# Minibinder mutations against a Blattabacterium NLP/P60 family protein

This site on the NLP/P60 family protein from Blattabacterium mixes nonpolar side chains with polar and charged groups, spread over strands, a helix and loops. A helical binder has to cover that uneven surface closely while paying for the water it strips from any polar group it buries. The binder here is a 94-residue miniprotein, and each design is compared with the running best. All structures and effects are computed, not measured by experiment.

Target sequence: MFTPYRYGGKTKTGIDCSAFIKNVFASYKISLPRISYHQAKKGFFVPKEQIEKGDLLFFATGTSKKINHVGMVIHVSPNNIFFIHASTSNGVIISQLYQKYWNHRFIMARRILYSS

Starting design: MSERLRRLLRAFSGEQLLRYQAAAAVVFLRLFSEFFEAMEGRDPEEVPRKFYDAFIEVFADVLEEAAREGLSPEELARRFEEKFERRLEELARQ

Predicted complex (target, then binder):
């Protein structure tokens, strides 16, 4: 459910947005328990020009360059890359990589959803 | 979200809801790119919002059917995809 998360627990609906986004990643066979600096080392690096649907985007949103945030690419267009992620203030949202806020905080992309 | 959706969510166990949400998430991921392309020329910041709003509306409708009929996650996913695709096509025509 895409209900915004406002408290340290669940919303009154009994479902928070992080459960949905965890299920989104699990359907692509990505575990989300620690989408952190350690998860950023899985798979292989993807140059920004080669980002595709399903790739993970890693960000540093704090005062350091330590990766602390992740999104999954859901659409690539000529002028932007759209990714889904869980926001602590707004719940599950879709954002654009080339918007100033996200572009400035972008660290790298990796591809780890691969069945060969 | 509406009182309708809150009431519907109480009709299911937490485990049922998680399974239903997982099934719906697969449909969500498959349809976003198709919808974005169908909305070409529209404000790209509004396209995700319209997609989300439609997702929530249709998911509530299918949950209501599941409460009445006892749908499996697979049955829910099929109905959700059919209804969600129809709703997205309607939005693209507006």
């Amino acid at each position: 459910m895409f209900t915004p998360y406002r408290y340290g627990g669940k919303t009154k609906t009994g479902i928070d947005c992080s459960a949905f986004i965890k299920n989104v990643f699990a359907s692509y066979k990505i575990s989300l328990p620690r989408i952190s600096y350690h998860q950023a080392k899985k798979g292989f690096f993807v140059p920004k020009e080669q980002i595709e649907k399903g790739d993970l985007l890693f960000f540093a949103t704090g005062t350091s360059k330590k990766i602390n945030h992740v999104g999954m690419v859901i659409h690539v267009s000529p002028n932007n890359i759209f990714f889904i992620h869980a926001s602590t203030s707004n719940g599950v949202i879709i954002s654009q990589l080339y918007q100033k806020y996200w572009n400035h905080r972008f660290i790298m992309a990796r591809r780890i959803l691969y069945s060969s | 979200m509406s009182e309708r959706l809150r009431r519907l969510l109480r009709a299911f166990s937490g485990e049922q809801l998680l399974r239903y949400q997982a099934a719906a998430a697969v449909v969500f991921l498959r349809l976003f790119s198709e919808f974005f392309e169908a909305m070409e020329g529209r404000d790209p910041e509004e396209v995700p919002r319209k997609f989300y709003d439609a997702f929530i509306e249709v998911f509530a409708d299918v949950l209501e059917e599941a409460a009445r009929e006892g749908l499996s996650p697979e049955e829910l996913a099929r109905r959700f995809e059919e209804k969600f695709e129809r709703r997205l096509e309607e939005l693209a025509r507006q």

## Design 1: L9H

L9H leaves the modelled interface about as good as that of the starting design. Leu9, in binder helix 1, rests against target Met1, and histidine keeps that contact, while binder Leu29 loses touch with target Val24. The position appears to tolerate a more polar side chain, but the mutation is not kept.

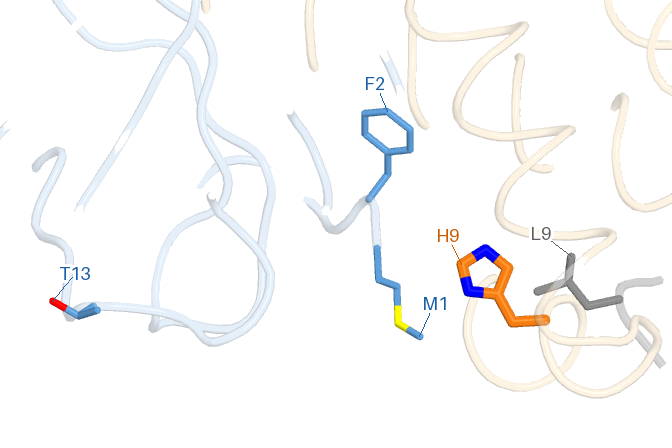
L9H beside target Met1, Phe2 and Thr13, with the old side chain gray, the new one orange and target residues blue. These views use one predicted model apiece and draw its polar contacts as dashes; the description keeps to bonds found in a majority of the models.

## Design 2: F36L

F36L is predicted to destabilize the complex and is dropped. Phe36, in binder helix 2, lies against the target strand residues His75 and Phe82. With leucine, the binder cannot be placed reliably, so there are no new contacts to compare. Since leucine is also nonpolar, the likely shortfall is the reach and flat face of the ring.

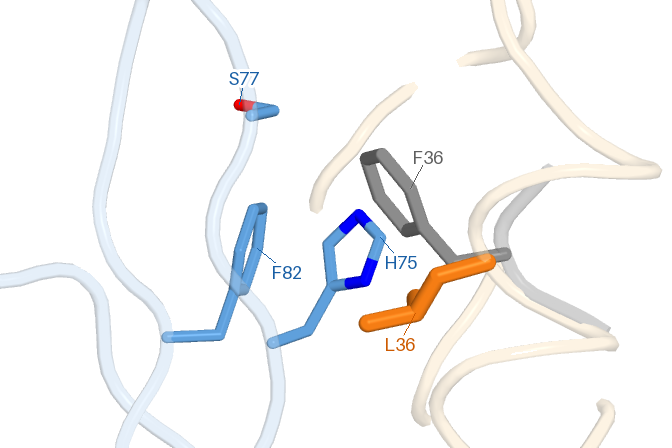
F36L laid onto the earlier design's pose, near target His75, Ser77 and Phe82.

## Design 3: S33D

With S33D, the modelled interface deteriorates. Ser33, in binder helix 2, forms hydrogen bonds with target His75 and the backbone of target Ile74, whereas the aspartate design finds no dependable binding position. A carboxylate cannot donate a hydrogen bond as a hydroxyl can, which may matter while the binder relies on that backbone contact. The starting design remains the running best.

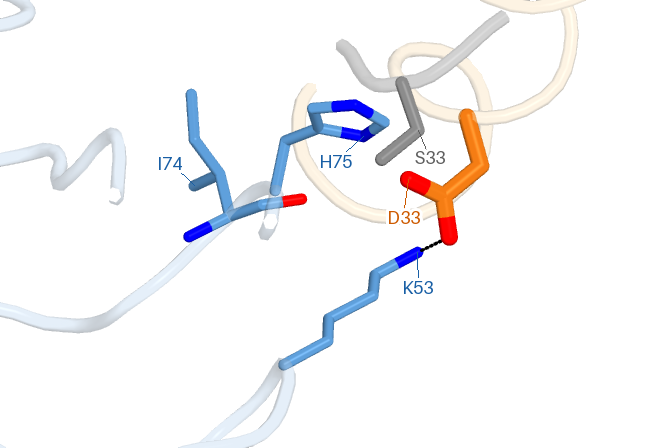
S33D with target Lys53, Ile74 and His75.

## Design 4: R6G, F36D and F59I

Together, R6G, F36D and F59I are predicted to destabilize the complex, and none is kept. Beforehand, binder Arg6 touches target Thr13, Phe36 covers target His75 and Phe82, and Phe59 has no consistent partner. The new design's placement is uncertain. A charge in place of the ring is a plausible cost, but glycine could also loosen helix 1, and the effects cannot be separated.

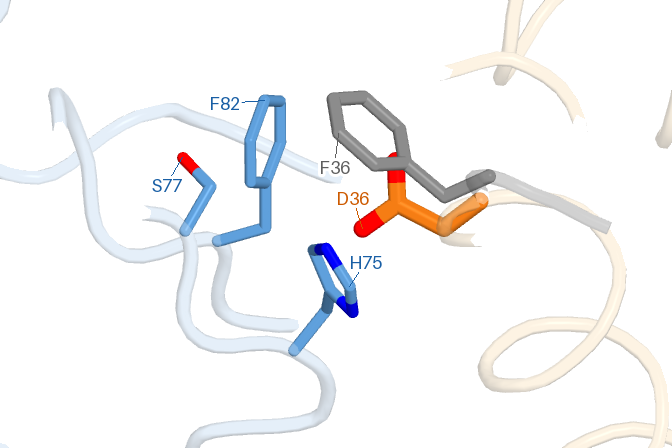
F36D superimposed on the earlier design's pose, with target His75, Ser77 and Phe82.

## Design 5: L29I, P48R and I56N

Combining L29I, P48R and I56N makes little difference to predicted stability. The binder shifts, and in helix 2 Ile29 keeps leucine's contacts with target Val24 and Met72 and adds Ile74 and Ile84, but lacks its backbone hydrogen bond to Lys53. In helix 3, Pro48 sits against target Phe82 and Ile94, whereas Arg48 only grazes Phe82 and Gln96. Position 56 trades packing against target Phe2 for a hydrogen bond to the target's Met1 backbone. Gains and losses may cancel, and the running best is unchanged.

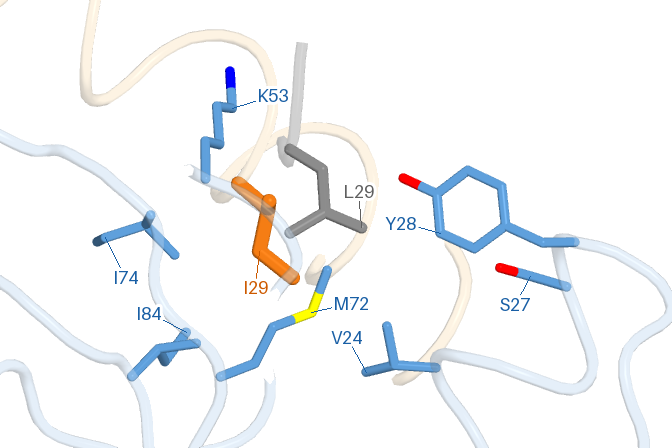
L29I among target Val24, Lys53, Met72, Ile74 and Ile84.

## Design 6: Q21T, A22N and F55W

The mutations Q21T, A22N and F55W cause the modelled interface to deteriorate. In the running best, Gln21 meets target Met1, Ala22 brushes target Asn23, and Phe55 lies against target Phe2 and Phe20. No trustworthy arrangement emerges for the new design. Threonine and asparagine suit helices less well than the residues they replace, and tryptophan needs more room, so any of them could contribute. All are discarded.

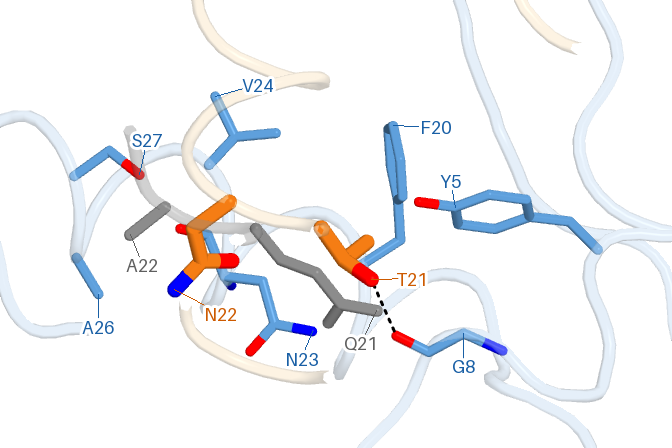
Q21T and A22N near target Phe20, Asn23, Val24 and Ser27.

## Design 7: Y52Q

Y52Q is predicted to stabilize the complex greatly and becomes the running best. Tyr52, in binder helix 3, leans on target Val92. Glutamine instead lies along target Ile93 and Ile94 and forms a hydrogen bond with the Ile94 backbone. A slim, flexible amide probably reaches the strand's main chain more easily than a bulky ring does.

The binder also shifts. Its Phe28 gains contact with target Ile74, its Leu29 leaves target Val24 and packs against Lys53, and its Glu45 gains a hydrogen bond to target Gln96. Some of the benefit may come from this reseating.

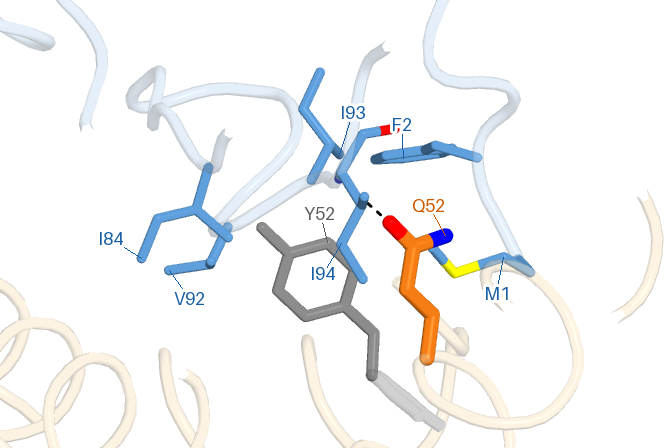
Y52Q alongside target Val92, Ile93 and Ile94.

## Design 8: P48R

The modelled interface improves with P48R, which is carried forward. Arginine preserves proline's packing against target Phe82 and Ile94 and adds a hydrogen bond to the Ile94 backbone. Binder Phe51 now packs against Ile94 in place of Gln52, while Ala25 loses target Val24 and Ser33 loses its bond to the target's Ile74 backbone.

Arginine's nonpolar stem and hydrogen-donating tip seem well matched to this strand. It makes only glancing contact in design 5, so its value probably depends on the surrounding residues and the pose.

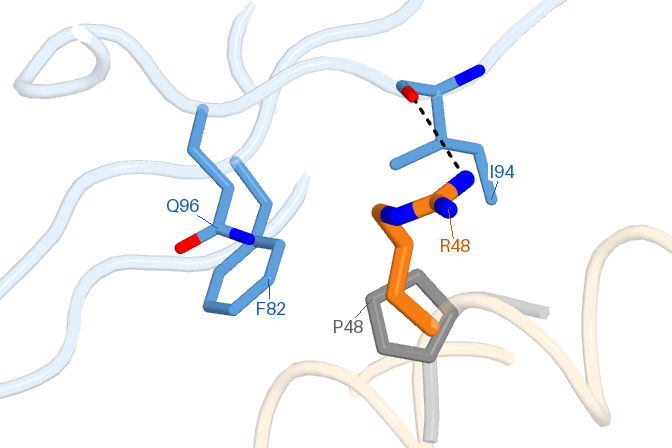
P48R with target Phe82, Ile94 and Gln96.

## Design 9: F32I

F32I is predicted to destabilize the complex severely. Phe32, in binder helix 2, spans target Ile74, His75, Phe82 and Ile94, but isoleucine reaches only Ile74. Binder Leu29 also loses its packing and hydrogen bond with target Lys53, and Ser33 its bond to His75, although binder Pro44 gains contact with Phe82. The ring appears to bridge the strands and keep its neighbours seated, so Phe32 stays.

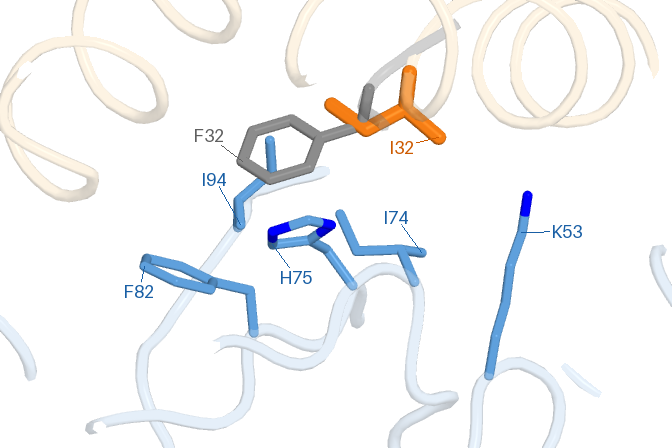
F32I facing target Ile74, His75, Phe82 and Ile94.

## Design 10: F51Y

After F51Y, the modelled interface deteriorates sharply. Both rings at this helix 3 position lie against target Ile94, so the contacts do not explain the result. One possibility is that the added hydroxyl is buried without a hydrogen-bonding partner. The running best keeps Phe51.

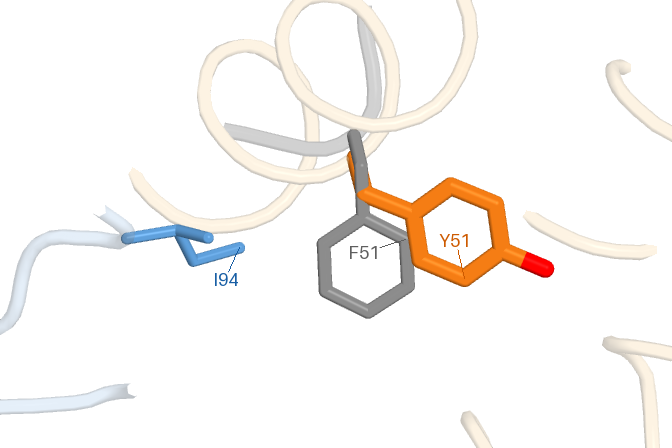
F51Y next to target Ile94.

## Design 11: L29Y, R48Y and Q52K

The design carrying L29Y, R48Y and Q52K is predicted to destabilize the complex markedly and is set aside. Tyr29 retains leucine's contacts and adds target Gly54. Tyr48 keeps the packing and backbone bond at target Ile94 but loses Phe82. Lys52 turns toward target Met1 and Phe2, giving up glutamine's packing against Ile93 and its bonds to the Val92 and Ile94 backbone.

As the pose shifts, binder Leu9 and Phe28 reach target Pro4 and Phe2 respectively, while Ser33 parts from target Lys53 and Phe51 from Ile94. Losing the glutamine's hold on the strand is a reasonable suspect, but no mutation is isolated here.

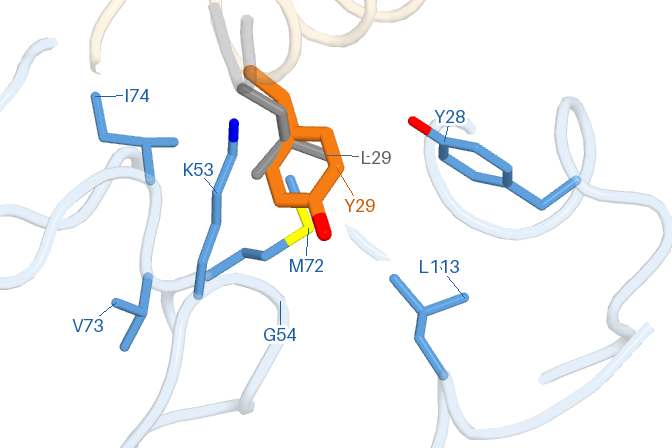
L29Y surrounded by target Tyr28, Lys53, Gly54, Met72 and Ile74.

## Design 12: L29I

On its own, L29I makes the modelled interface deteriorate. Leu29 nestles among target Tyr28, Lys53, Met72 and Ile74, with a backbone hydrogen bond to Lys53. Isoleucine keeps only Met72 and Ile74. Binder Pro44 gains target Phe82, but Ser33 and Glu45 lose their bonds to target His75 and Gln96. The two side chains are isomers, so branching close to the backbone probably fits this pose less well. Leu29 is retained.

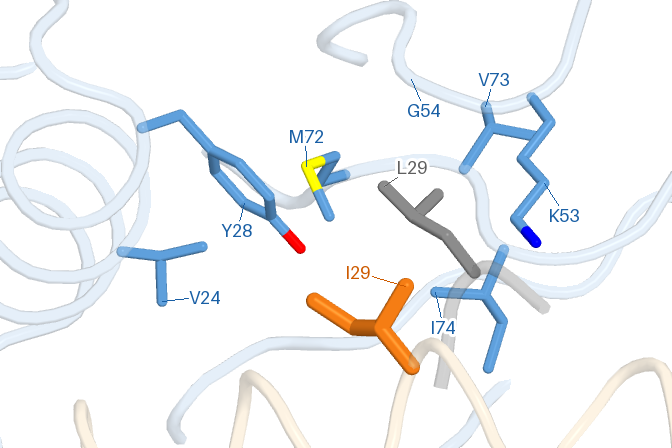
L29I with target Tyr28, Lys53, Met72 and Ile74.

## Design 13: S33D

This time S33D leaves predicted stability essentially unchanged, and it is not adopted. Ser33 now forms hydrogen bonds with target Lys53 and His75. Aspartate keeps the His75 bond and makes a salt bridge with Lys53. Binder Pro44 replaces Phe36 against target Phe82, and Glu45 loses its bond to target Gln96. Unlike in design 3, serine has no bond to the Ile74 backbone to give up, which may explain the tolerance.

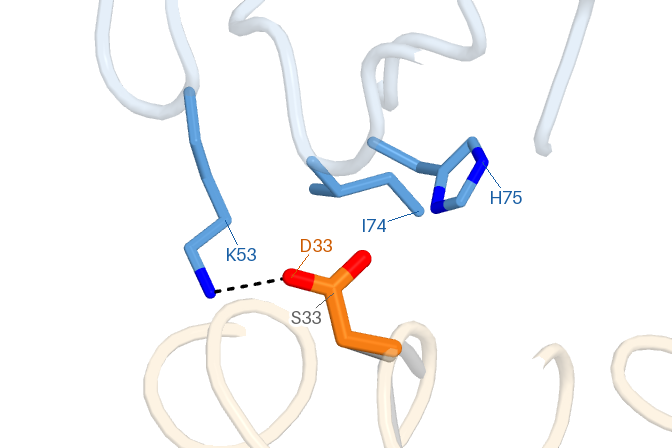
S33D beside target Lys53, Ile74 and His75.

## Design 14: F28A

F28A is predicted to stabilize the complex and joins the running best. Phe28, in binder helix 2, contacts target Ile74, Ile84 and Ile94, whereas alanine only skims Ile84. Binder Ser33 also loses its bond to target Lys53. These losses do not account for the gain. The ring may be crowded against the isoleucines, or alanine may help by favoring the helix.

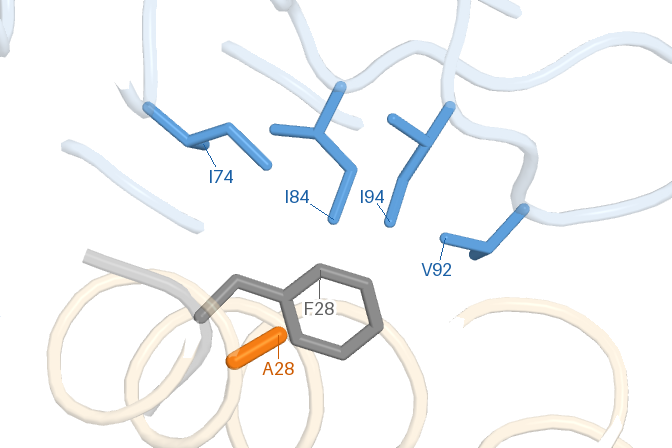
F28A opposite target Ile74, Ile84, Val92 and Ile94.

## Design 15: R10D

With R10D, the modelled interface holds about level. Arg10, in binder helix 1, has no lasting target contact, while aspartate forms a salt bridge with target Lys12. The binder shifts, bringing its Leu18 against target Ile15. An ion pair may gain little when water already solvates both charges well. The mutation is not carried forward.

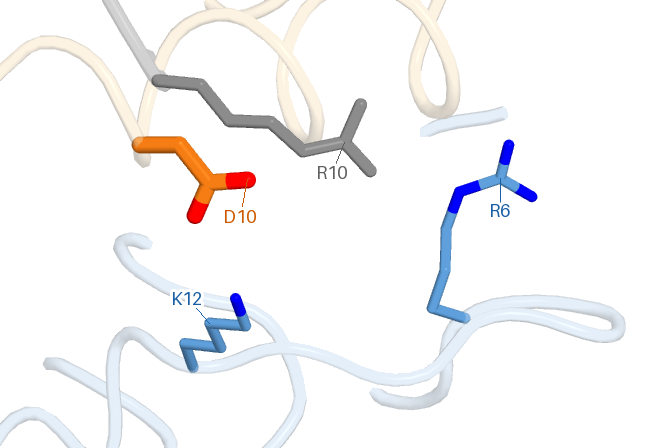
R10D near target Arg6 and Lys12.

## Design 16: L9M

L9M has no appreciable effect on predicted stability. In the running best, Leu9 no longer has a regular partner on the target, and methionine just reaches the target loop residue Thr88. So light a touch probably buries little surface, and the running best stands.

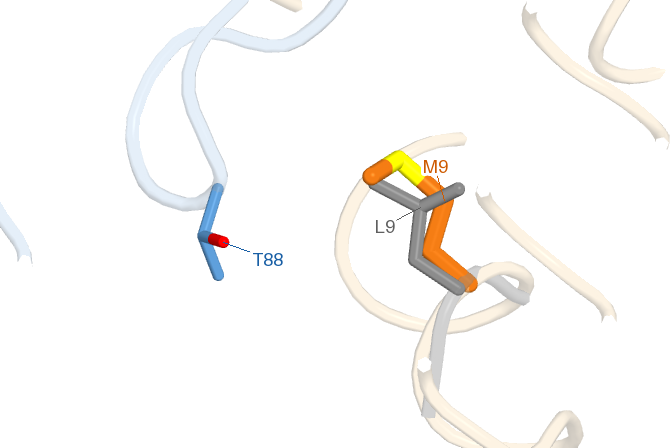
L9M with target Thr88.

## Design 17: F36Y

The modelled interface is much the same with F36Y, so Phe36 remains. Tyrosine preserves the packing against target His75 and Phe82 and extends to Ser77. Set beside the leucine of design 2, this suggests that an aromatic ring is what counts here. A hydroxyl seems to be accommodated at binder position 36, in contrast to position 51.

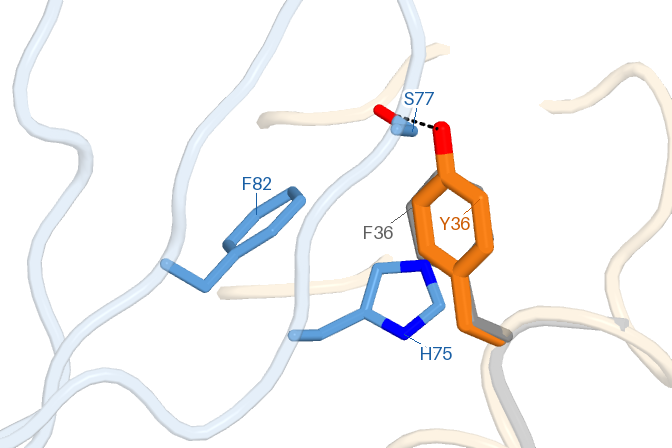
F36Y beside target His75, Ser77 and Phe82.

## Design 18: L9M, Q21M and I56N

With L9M, Q21M and I56N together, the modelled interface improves, and all three are kept. Gln21 touches target Phe20 and Val92. Met21 holds both and spreads across target Ala86, Ser87, Thr88 and Gly91. Met9 meets target Gly91 and Asn56 grazes Val92, where neither predecessor has a steady contact.

Binder Leu17 and Leu18 now reach target Thr88. Gln52 bonds to the target's Val92 backbone but leaves Ile93, and Phe32 loses target Ile94. The flexible, nonpolar Met21 looks the likeliest contributor, especially as L9M alone is neutral, but no design tests it separately.

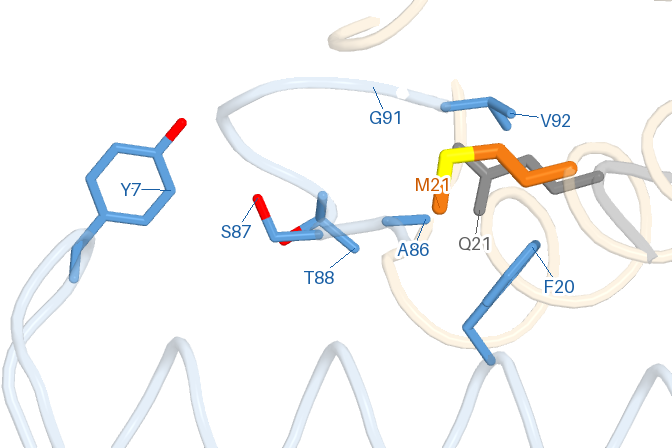
Q21M among target Phe20, Ala86, Ser87, Thr88, Gly91 and Val92.

## The resulting design

Design 18 is the best overall. It carries L9M, Q21M, F28A, P48R, Y52Q and I56N, which together are predicted to stabilize the complex greatly relative to the start, and its interface is modelled with confidence.

Final sequence: MSERLRRLMRAFSGEQLLRYMAAAAVVALRLFSEFFEAMEGRDPEEVRRKFQDAFNEVFADVLEEAAREGLSPEELARRFEEKFERRLEELARQ

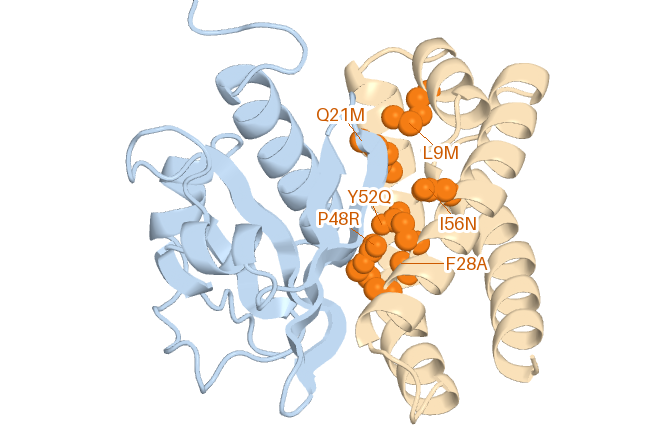
The whole final complex, with the target pale blue, the binder pale orange and side chains that differ from the start as orange spheres.

## What the target wants from a binder

The predictions favor a binder that combines nonpolar packing with hydrogen bonds to the target's strand backbone. On helix 3, Gln52 bonds to the main chain of target Val92 and Ile94, Arg48 both packs against and bonds to Ile94, and Phe51 supplies a nonpolar ring beside them.

On helix 2, they favor aromatic rings at positions 32 and 36 over target His75 and Phe82, leucine at 29 against target Lys53, Met72 and Ile74, and a small hydrogen-bonding residue at 33. Alanine is preferred to phenylalanine at 28. Methionine at 21, supported only in combination with Met9 and Asn56, extends the interface toward target Thr88.

The modelled outcomes argue against replacing the rings at binder positions 32 and 36 with smaller aliphatic side chains, adding a hydroxyl at 51, or substituting isoleucine alone at 29. Designs with tyrosine or lysine at 52 lack that position's backbone bonds and fare much worse, although lysine is tested only alongside other mutations. New salt bridges from positions 10 and 33 bring no predicted gain, so the fit of each side chain appears to matter more than simply adding contacts.